# Swapping residues in a minibinder for a DUF1840 protein

The target is a DUF1840 domain-containing protein from Betaproteobacteria.

Target sequence: MLITFKSATNADLIMHEKSGKEILLLLGKNPDEARGIITVEQLPGAVATLQQATAAEKASSSETATSPSETEPDDEPPVSLAQRAAPFIDMLERAIKAGNPVLWGV

Starting binder sequence: SQDDYEFYYRMYKRLHGGGDAEGERLFLAVVRILREDPRIRRRFARFMVRAMGFEEEDVEEIFRIFERRAAAILA

Predicted structure:
């Protein structure tokens, strides 16, 4: 299942439902609502929240993934919040600049 | 490899970039590549699943969404 985020100054952003719900939960939104909005007033806080969450993930991943050089690195790349959230953070930043909200479910 | 990741990540970002004329031009260019090059299309699909967390079953729906947007831009 896909979630589509919309803002007037951005192309629609398509995310997998799991990734979108994870981000919405971090932002204090209800991911089970059919429709939702991040208002212009909420955008800066949303960016800060996601930046903190991705930084915390990176620090935790680095702490656990700081393998000694004597172990071979895992060849399979992890699916990280930072990777999945980066285009969404970019959308939010563009929306701040333009003064437009971000919506979904519409 | 890391170079392949950055290539497909940049492609992915262009598909979700801004709606201005430059963003639309880049979007159309990427859609054309995905339509015309089956090897790039398969590798991009793999990138979406492995790096962006999509399910394999959603990939064809995503490509259809991109084609619909391309058609709307060109209309």
């Amino acid at each position: 299942m896909l979630i589509t985020f919309k803002s007037a100054t951005n192309a629609d952003l398509i995310m997998h439902e799991k990734s979108g719900k994870e981000i919405l939960l971090l932002l204090g939104k209800n991911p089970d609502e059919a429709r939702g909005i991040i208002t212009v007033e909420q955008l800066p806080g949303a960016v800060a929240t996601l930046q903190q969450a991705t930084a915390a993930e990176k620090a935790s991943s680095s702490e656990t993934a700081t393998s000694p050089s004597e172990t071979e690195p895992d060849d399979e790349p992890p699916v990280s919040l930072a990777q999945r959230a980066a285009p969404f953070i970019d959308m939010l930043e563009r929306a701040i600049k333009a003064g437009n909200p971000v919506l979904w479910g519409v | 490899s890391q170079d392949d990741y950055e290539f497909y990540y940049r492609m992915y970002k262009r598909l979700h970039g801004g709606g201005d004329a430059e963003g639309e031009r880049l979007f159309l260019a990427v859609v054309r590549i995905l339509r015309e090059d089956p090897r790039i299309r398969r590798r991009f699909a793999r990138f979406m699943v492995r790096a962006m967390g999509f399910e394999e079953e959603d990939v064809e729906e995503i490509f259809r969404i991109f084609e619909r947007r391309a058609a709307a831009i060109l209309a």

All structures and outcomes here are computed, not measured, with each design judged at its predicted interface.

## Y9M/G17D/D58L

Does predicted binding rise after Y9M/G17D/D58L in the binder?

No, it falls. The swaps remove a ring from helix 1, put a charge on a loop glycine and make an acidic site in helix 4 hydrophobic. Neither design is placed reliably on the target, so contacts cannot explain the drop. The starting design remains the parent, the best design so far.

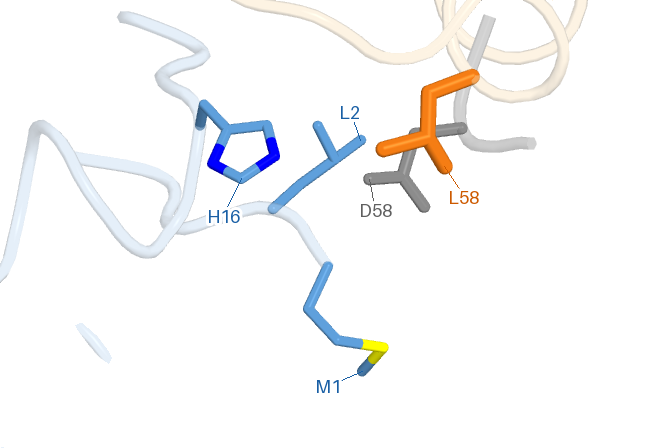
D58L near target Met1, Leu2 and His16, with the old side chain gray, the new one orange and target residues blue. Here and below, any dashes link polar atoms that lie close in one sampled model; the text follows the consensus of the predictions, so the two can differ.

## F54R

Would F54R likely compromise the binder's hold on the target?

Yes, the predicted hold weakens. An aromatic loop residue becomes long and positively charged. Losing a hydrophobic surface may be the cost, but the docking is uncertain both before and after. Binder Phe54 stays.

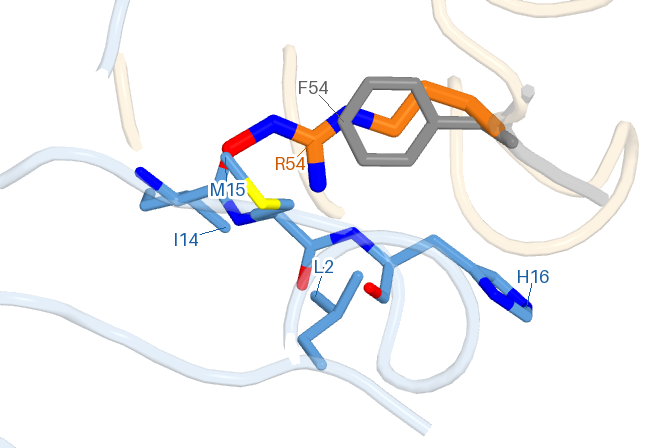
F54R beside target Leu2, Ile14, Met15 and His16.

## I62V

Does I62V raise, lower or preserve predicted binding?

It raises it. The binder now settles into a well-defined position, with Val62 in helix 4 against target Leu2 and Ile14. Valine is isoleucine shortened by one carbon and may fit this hydrophobic patch more easily, though the uncertain earlier placement prevents a direct comparison. This variant becomes the parent.

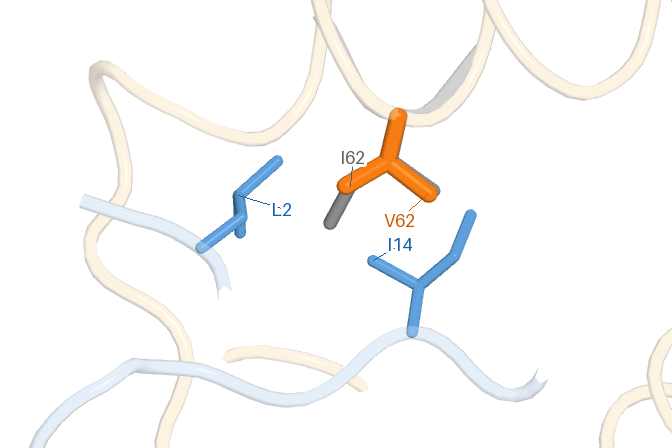
I62V with target Leu2 and Ile14.

## G19K

Is G19K harmful or helpful?

Helpful, according to the prediction. This binder loop position keeps its backbone hydrogen bond to the backbone of target Thr9, and the new side chain lies along target Thr9, Asn10 and Ala11. No salt bridge appears, so the benefit plausibly comes from lysine's long carbon chain covering surface that glycine cannot. The swap is kept.

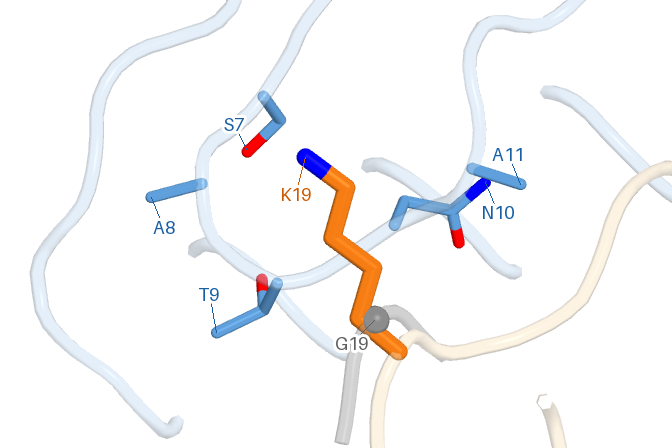
G19K along the target stretch from Ser7 to Ala11.

## G17Y

Is the G17Y variant expected to bind more tightly than the parent?

No, less tightly. In the parent's loop, the backbone of Gly17 hydrogen-bonds to target Asn10 and Ala11. Tyrosine trades these for a backbone bond to target Arg94. Other contacts rearrange: binder Tyr9 gains contact with target Ala86 and Pro87, for example, while binder His16 loses its bond to target Asn10. The loop may need glycine's small size and flexibility to sit closely, and the swap is dropped.

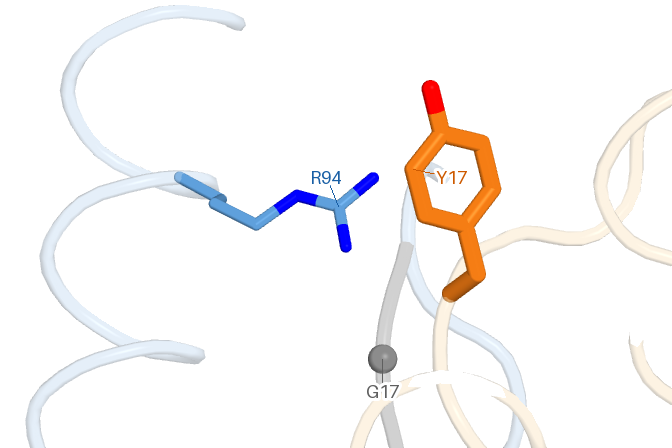
G17Y with target Arg94.

## Y5E/R14A/H16S

Does modelled binding go up after Y5E/R14A/H16S?

No, it goes down. All three swaps lie in binder helix 1. Tyr5 rests against target Gln83 and hydrogen-bonds to it, whereas glutamate only grazes it. Binder Ser16 keeps the backbone bond to target Asn10 but loses histidine's contact with target Leu13, which binder Tyr12 now meets. Position 14 has no lasting contact either way. The loss cannot be assigned to one swap, and the parent stands.

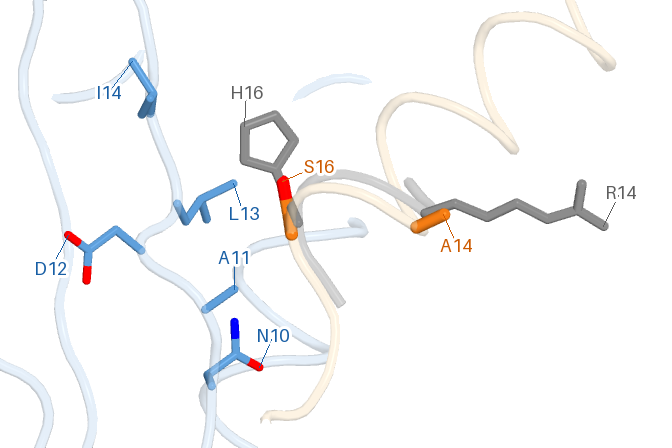
H16S and R14A near target residues Asn10 to Ile14.

## H16N/K19M/A51F

Is H16N/K19M/A51F likely to loosen the binder's grip?

Yes, the computed grip is looser. Binder Asn16 keeps histidine's contacts, and Phe51 in helix 3 only brushes target Val79 and Arg84, as alanine does. Binder Met19 retains the backbone bond to target Thr9 but no longer rests against it. Elsewhere, binder Tyr9 loses its bond to target Gln83, and binder Met52 leaves target Arg84. These scattered losses may add up. None of the swaps is kept.

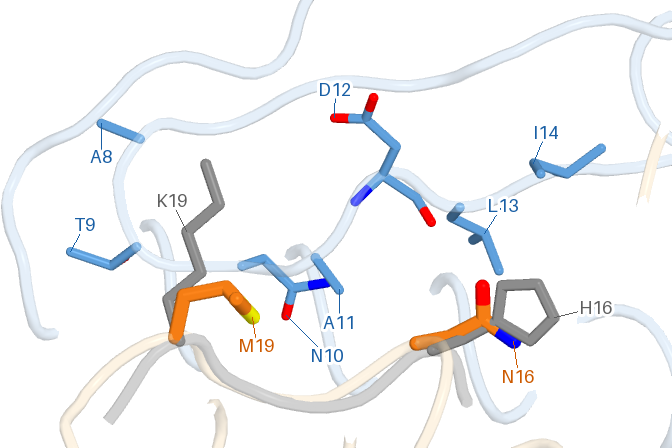
H16N and K19M beside target residues Ala8 to Ile14.

## Y9H/F54V/E55D

Is Y9H/F54V/E55D predicted to raise, lower or preserve binding?

It lowers predicted binding sharply, and the binder can no longer be placed with confidence. In the parent, Tyr9 bonds to the backbone of target Gln83, loop residue Glu55 leans on target His16, and Phe54 nestles among target Leu2, Ile14, Met15 and His16. Valine probably cannot fill the space of that ring, although the other swaps may share the blame. The variant is discarded.

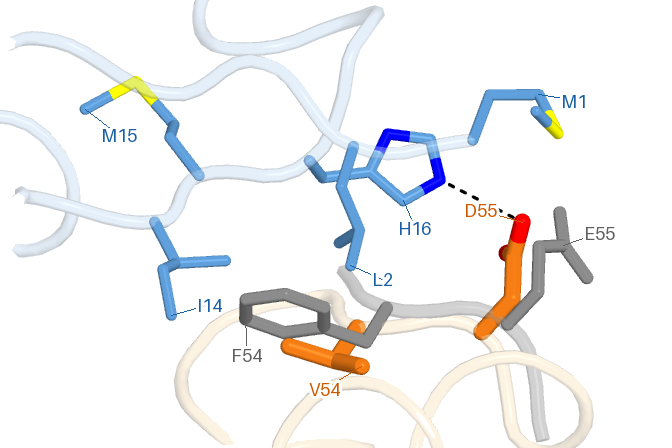
F54V and E55D with target Met1, Leu2, Ile14, Met15 and His16.

## L26K

Does L26K hurt or help?

Neither, apparently: predicted binding is about the same. This position in binder helix 2 makes no lasting contact with the target as leucine or lysine, which may be why it tolerates a charge. The parent keeps leucine.

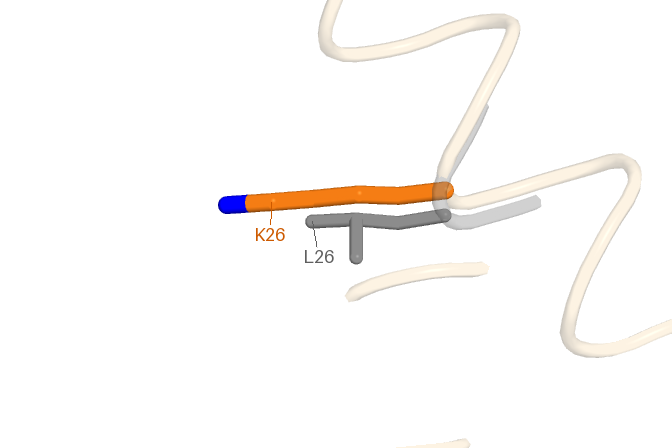
L26K, with no target residue close enough to be drawn.

## K13Q/A51G/R69Y

Does the K13Q/A51G/R69Y variant bind more tightly than the parent in the model?

No, about as tightly. Binder positions 13 and 51 only skim the target before and after. In helix 4, Arg69 forms a salt bridge with target Asp12 and touches target Ile14. Tyrosine gives up both interactions but still lies against Asp12 and hydrogen-bonds to it, suggesting that the charge pair is replaceable. The parent is unchanged.

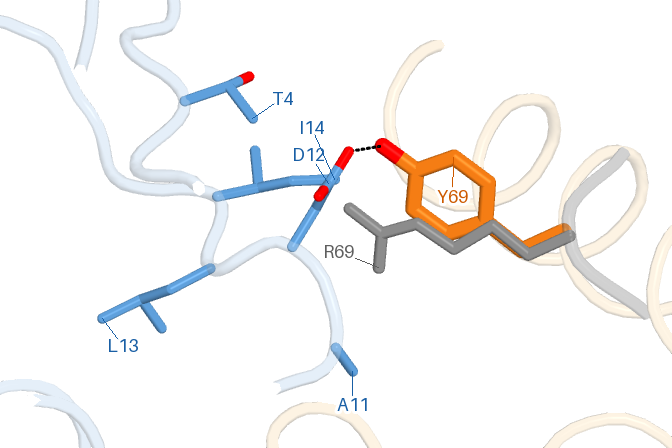
R69Y near target Thr4 and residues Ala11 to Ile14.

## H16S/M52Y/F66W

Does computed binding rise after H16S/M52Y/F66W?

Yes, it rises. Binder Tyr52 in helix 3 keeps methionine's contact with target Arg84, adds a hydrogen bond to the backbone of target Gln83, and bonds through its own backbone to target Ser19. Binder Ser16 preserves histidine's contacts, while Trp66, like phenylalanine, hardly reaches target Ile14.

Elsewhere, binder Lys13 gains a salt bridge with target Asp90, while binder Tyr9, Glu55 and Glu61 each lose an interaction. Tyrosine's pairing of a ring with a hydroxyl is a plausible source of the gain, but it is not tested alone. All three swaps carry forward.

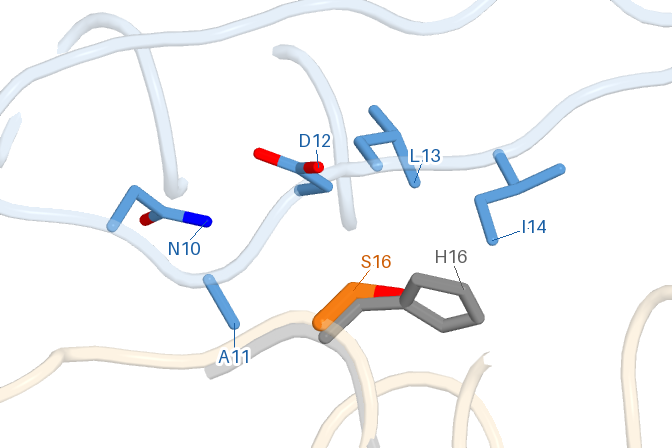
H16S beside target residues Asn10 to Ile14.

## Y5E/K13M/F27Y

Would Y5E/K13M/F27Y compromise the hold on the target?

Unlikely; the hold is predicted to tighten. Binder Met13 trades lysine's salt bridge with target Asp90 for contact with target Ala86 and Pro87, a nonpolar surface that suits methionine. Binder Tyr27 in helix 2 newly reaches target Ala11, while Glu5 loses tyrosine's contact with target Val79.

The binder's loop also adjusts, with Lys19 gaining a bond to the backbone of target Ser7 and Gly17 losing its bond to target Asn10. The new packing may outweigh the losses, though no swap can be credited alone. This variant becomes the parent.

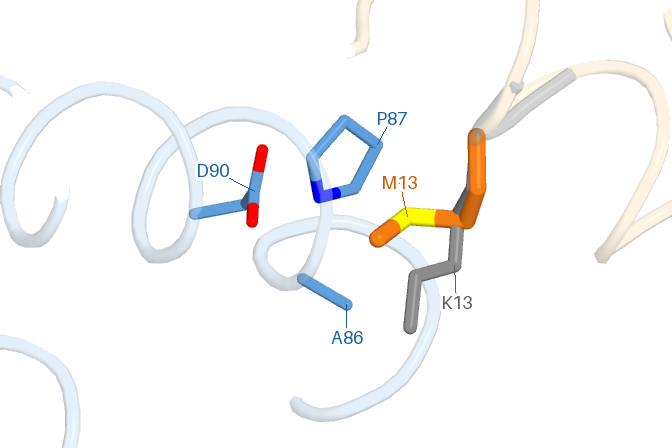
K13M with target Ala86, Pro87 and Asp90.

## I33L

Does I33L strengthen, weaken or preserve modelled binding?

It roughly preserves it. The two residues have similar size and hydrophobicity, and neither steadily engages the target from this site in binder helix 2. The swap is not adopted.

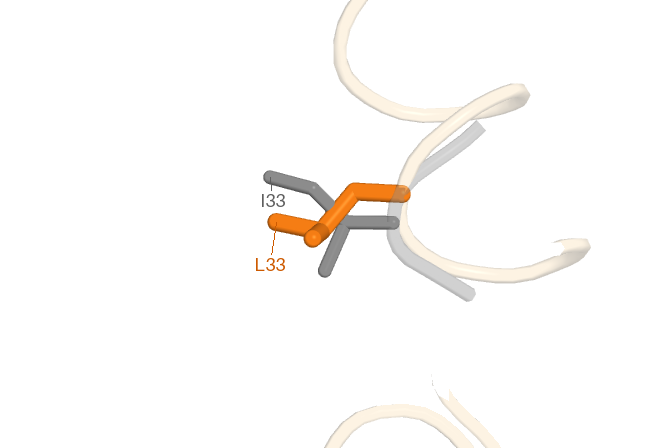
I33L, with no target residue near enough to appear.

## Y12F

Is Y12F harmful or helpful?

Neither, by the prediction. The ring in binder helix 1 still sits against target Leu13 and Pro87, but without the hydroxyl its hydrogen bond to the backbone of target Ile14 disappears. Binder Lys19 also loses its bond to target Ser7, while binder Tyr52 gains contact with target Pro87. The ring seems to matter more than the hydroxyl. The parent retains Tyr12.

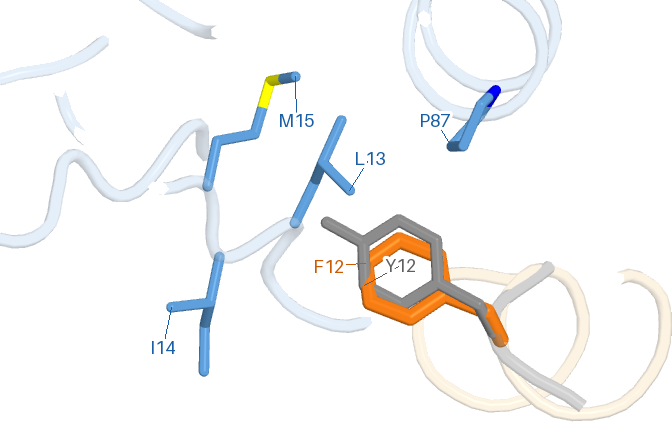
Y12F among target Leu13, Ile14, Met15 and Pro87.

## Y27I

Is the Y27I variant predicted to bind more tightly than the parent?

No, less tightly. Binder Tyr27 rests on target Ala11, which the shorter isoleucine scarcely reaches. Binder Arg69 loses contact with that alanine too, and the loop carrying Gly17 and Lys19 exchanges some partners. Tyrosine's reach appears useful here, and it stays.

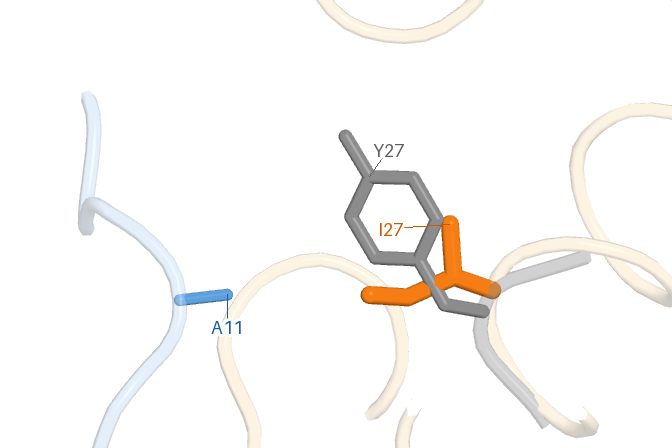
Y27I beside target Ala11.

## R46N

Does predicted binding increase after R46N?

No, it stays about level. Neither arginine nor asparagine holds a steady target contact from this site in binder helix 3, so the lost charge probably contributes little. The parent stands.

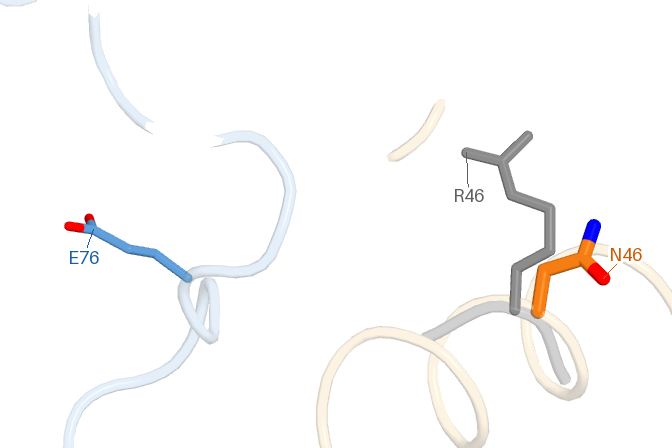
R46N near target Glu76.

## R50F

Would R50F likely weaken the binder's hold?

Unlikely; the modelled hold is much the same. Arg50 in binder helix 3 has no persistent target partner in this parent, and phenylalanine finds none either. A hydrophobic ring presumably offers little without a surface to cover. Arginine stays.

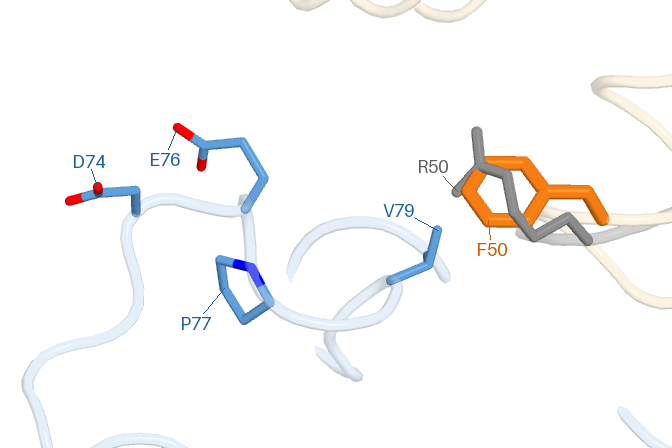
R50F near target Asp74, Glu76, Pro77 and Val79.

## Y9A

Does Y9A raise, lower or preserve computed binding?

It raises it. Tyr9 in binder helix 1 lies against target Gln83 and Ala86, whereas alanine makes no lasting contact. Binder Tyr52 also loses its bond to the backbone of target Gln83. These losses do not explain the gain; relief of crowding or alanine's preference for helices might. The swap is carried forward.

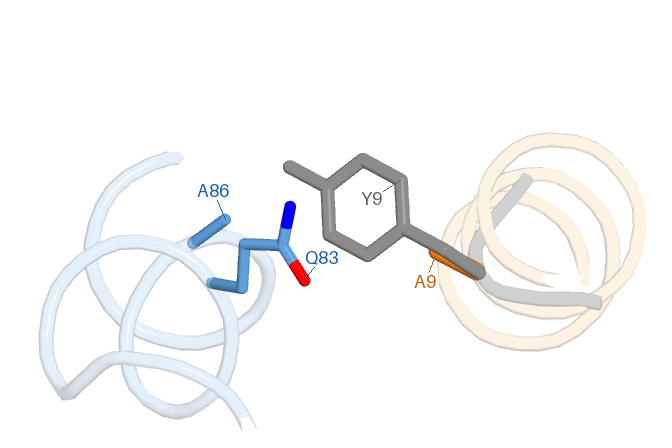
Y9A with target Gln83 and Ala86.

## F54N

Does F54N harm or help?

It harms predicted binding. The ring of binder Phe54 spans target Leu2, Ile14, Met15 and His16, while the small, polar asparagine only grazes Leu2 and His16. Binder Phe47 and Tyr52 pick up contacts, apparently too little to compensate. A need for a large hydrophobic side chain would also fit the poorer variants with arginine or valine here. Phenylalanine stays.

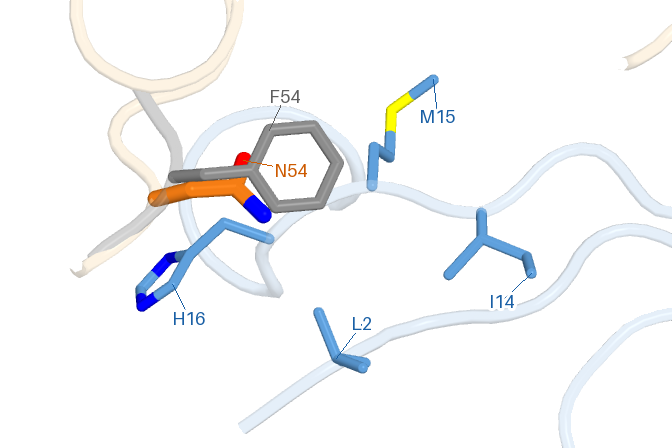
F54N beside target Leu2, Ile14, Met15 and His16.

## What does this target want from a binder?

The best design overall is the Y9A variant, which carries Y5E/Y9A/K13M/H16S/G19K/F27Y/M52Y/I62V/F66W. It has a confidently modelled interface and is predicted to bind far better than the start.

Final binder sequence: SQDDEEFYARMYMRLSGGKDAEGERLYLAVVRILREDPRIRRRFARFMVRAYGFEEEDVEEVFRIWERRAAAILA

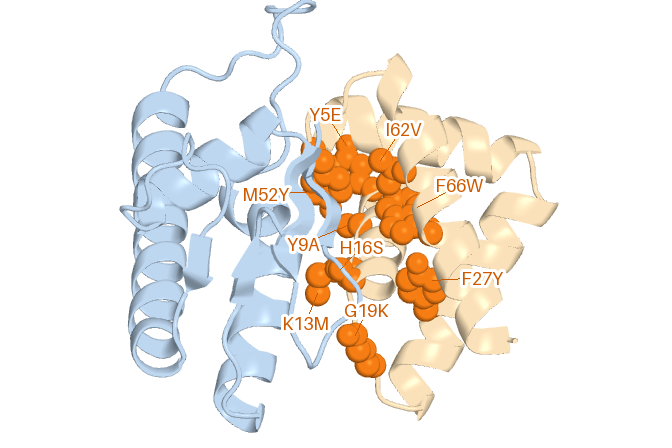
The whole final complex, with the target pale blue, the binder pale orange and side chains that differ from the start as orange spheres.

The predictions favor hydrophobic cover for the patch around target Leu2 and Ile14, supplied by the binder's aromatic Phe54 and compact Val62, with Ile65 alongside. They also favor a ring at binder position 12 against target Leu13 and Pro87. Binder Met13, on target Ala86 and Pro87, and binder Tyr52, on target Arg84, extend the interface, though each arrives with other swaps.

Along the target loop from Thr9 to Ala11, the favored binder makes backbone hydrogen bonds through Ser16, Gly17 and Lys19, and adds cover with the long side chains of Lys19 and Tyr27. At binder position 9, alanine is preferred to tyrosine in the final setting.

Salt bridges appear less important. Binder Arg50 pairs with target Glu76 in the final model, but replacing it in an earlier parent changes little, as do the other single swaps at sites without steady contact. The predictions argue mainly against a small or polar residue at binder position 54, a bulky ring in place of Gly17, and a shorter aliphatic side chain in place of Tyr27.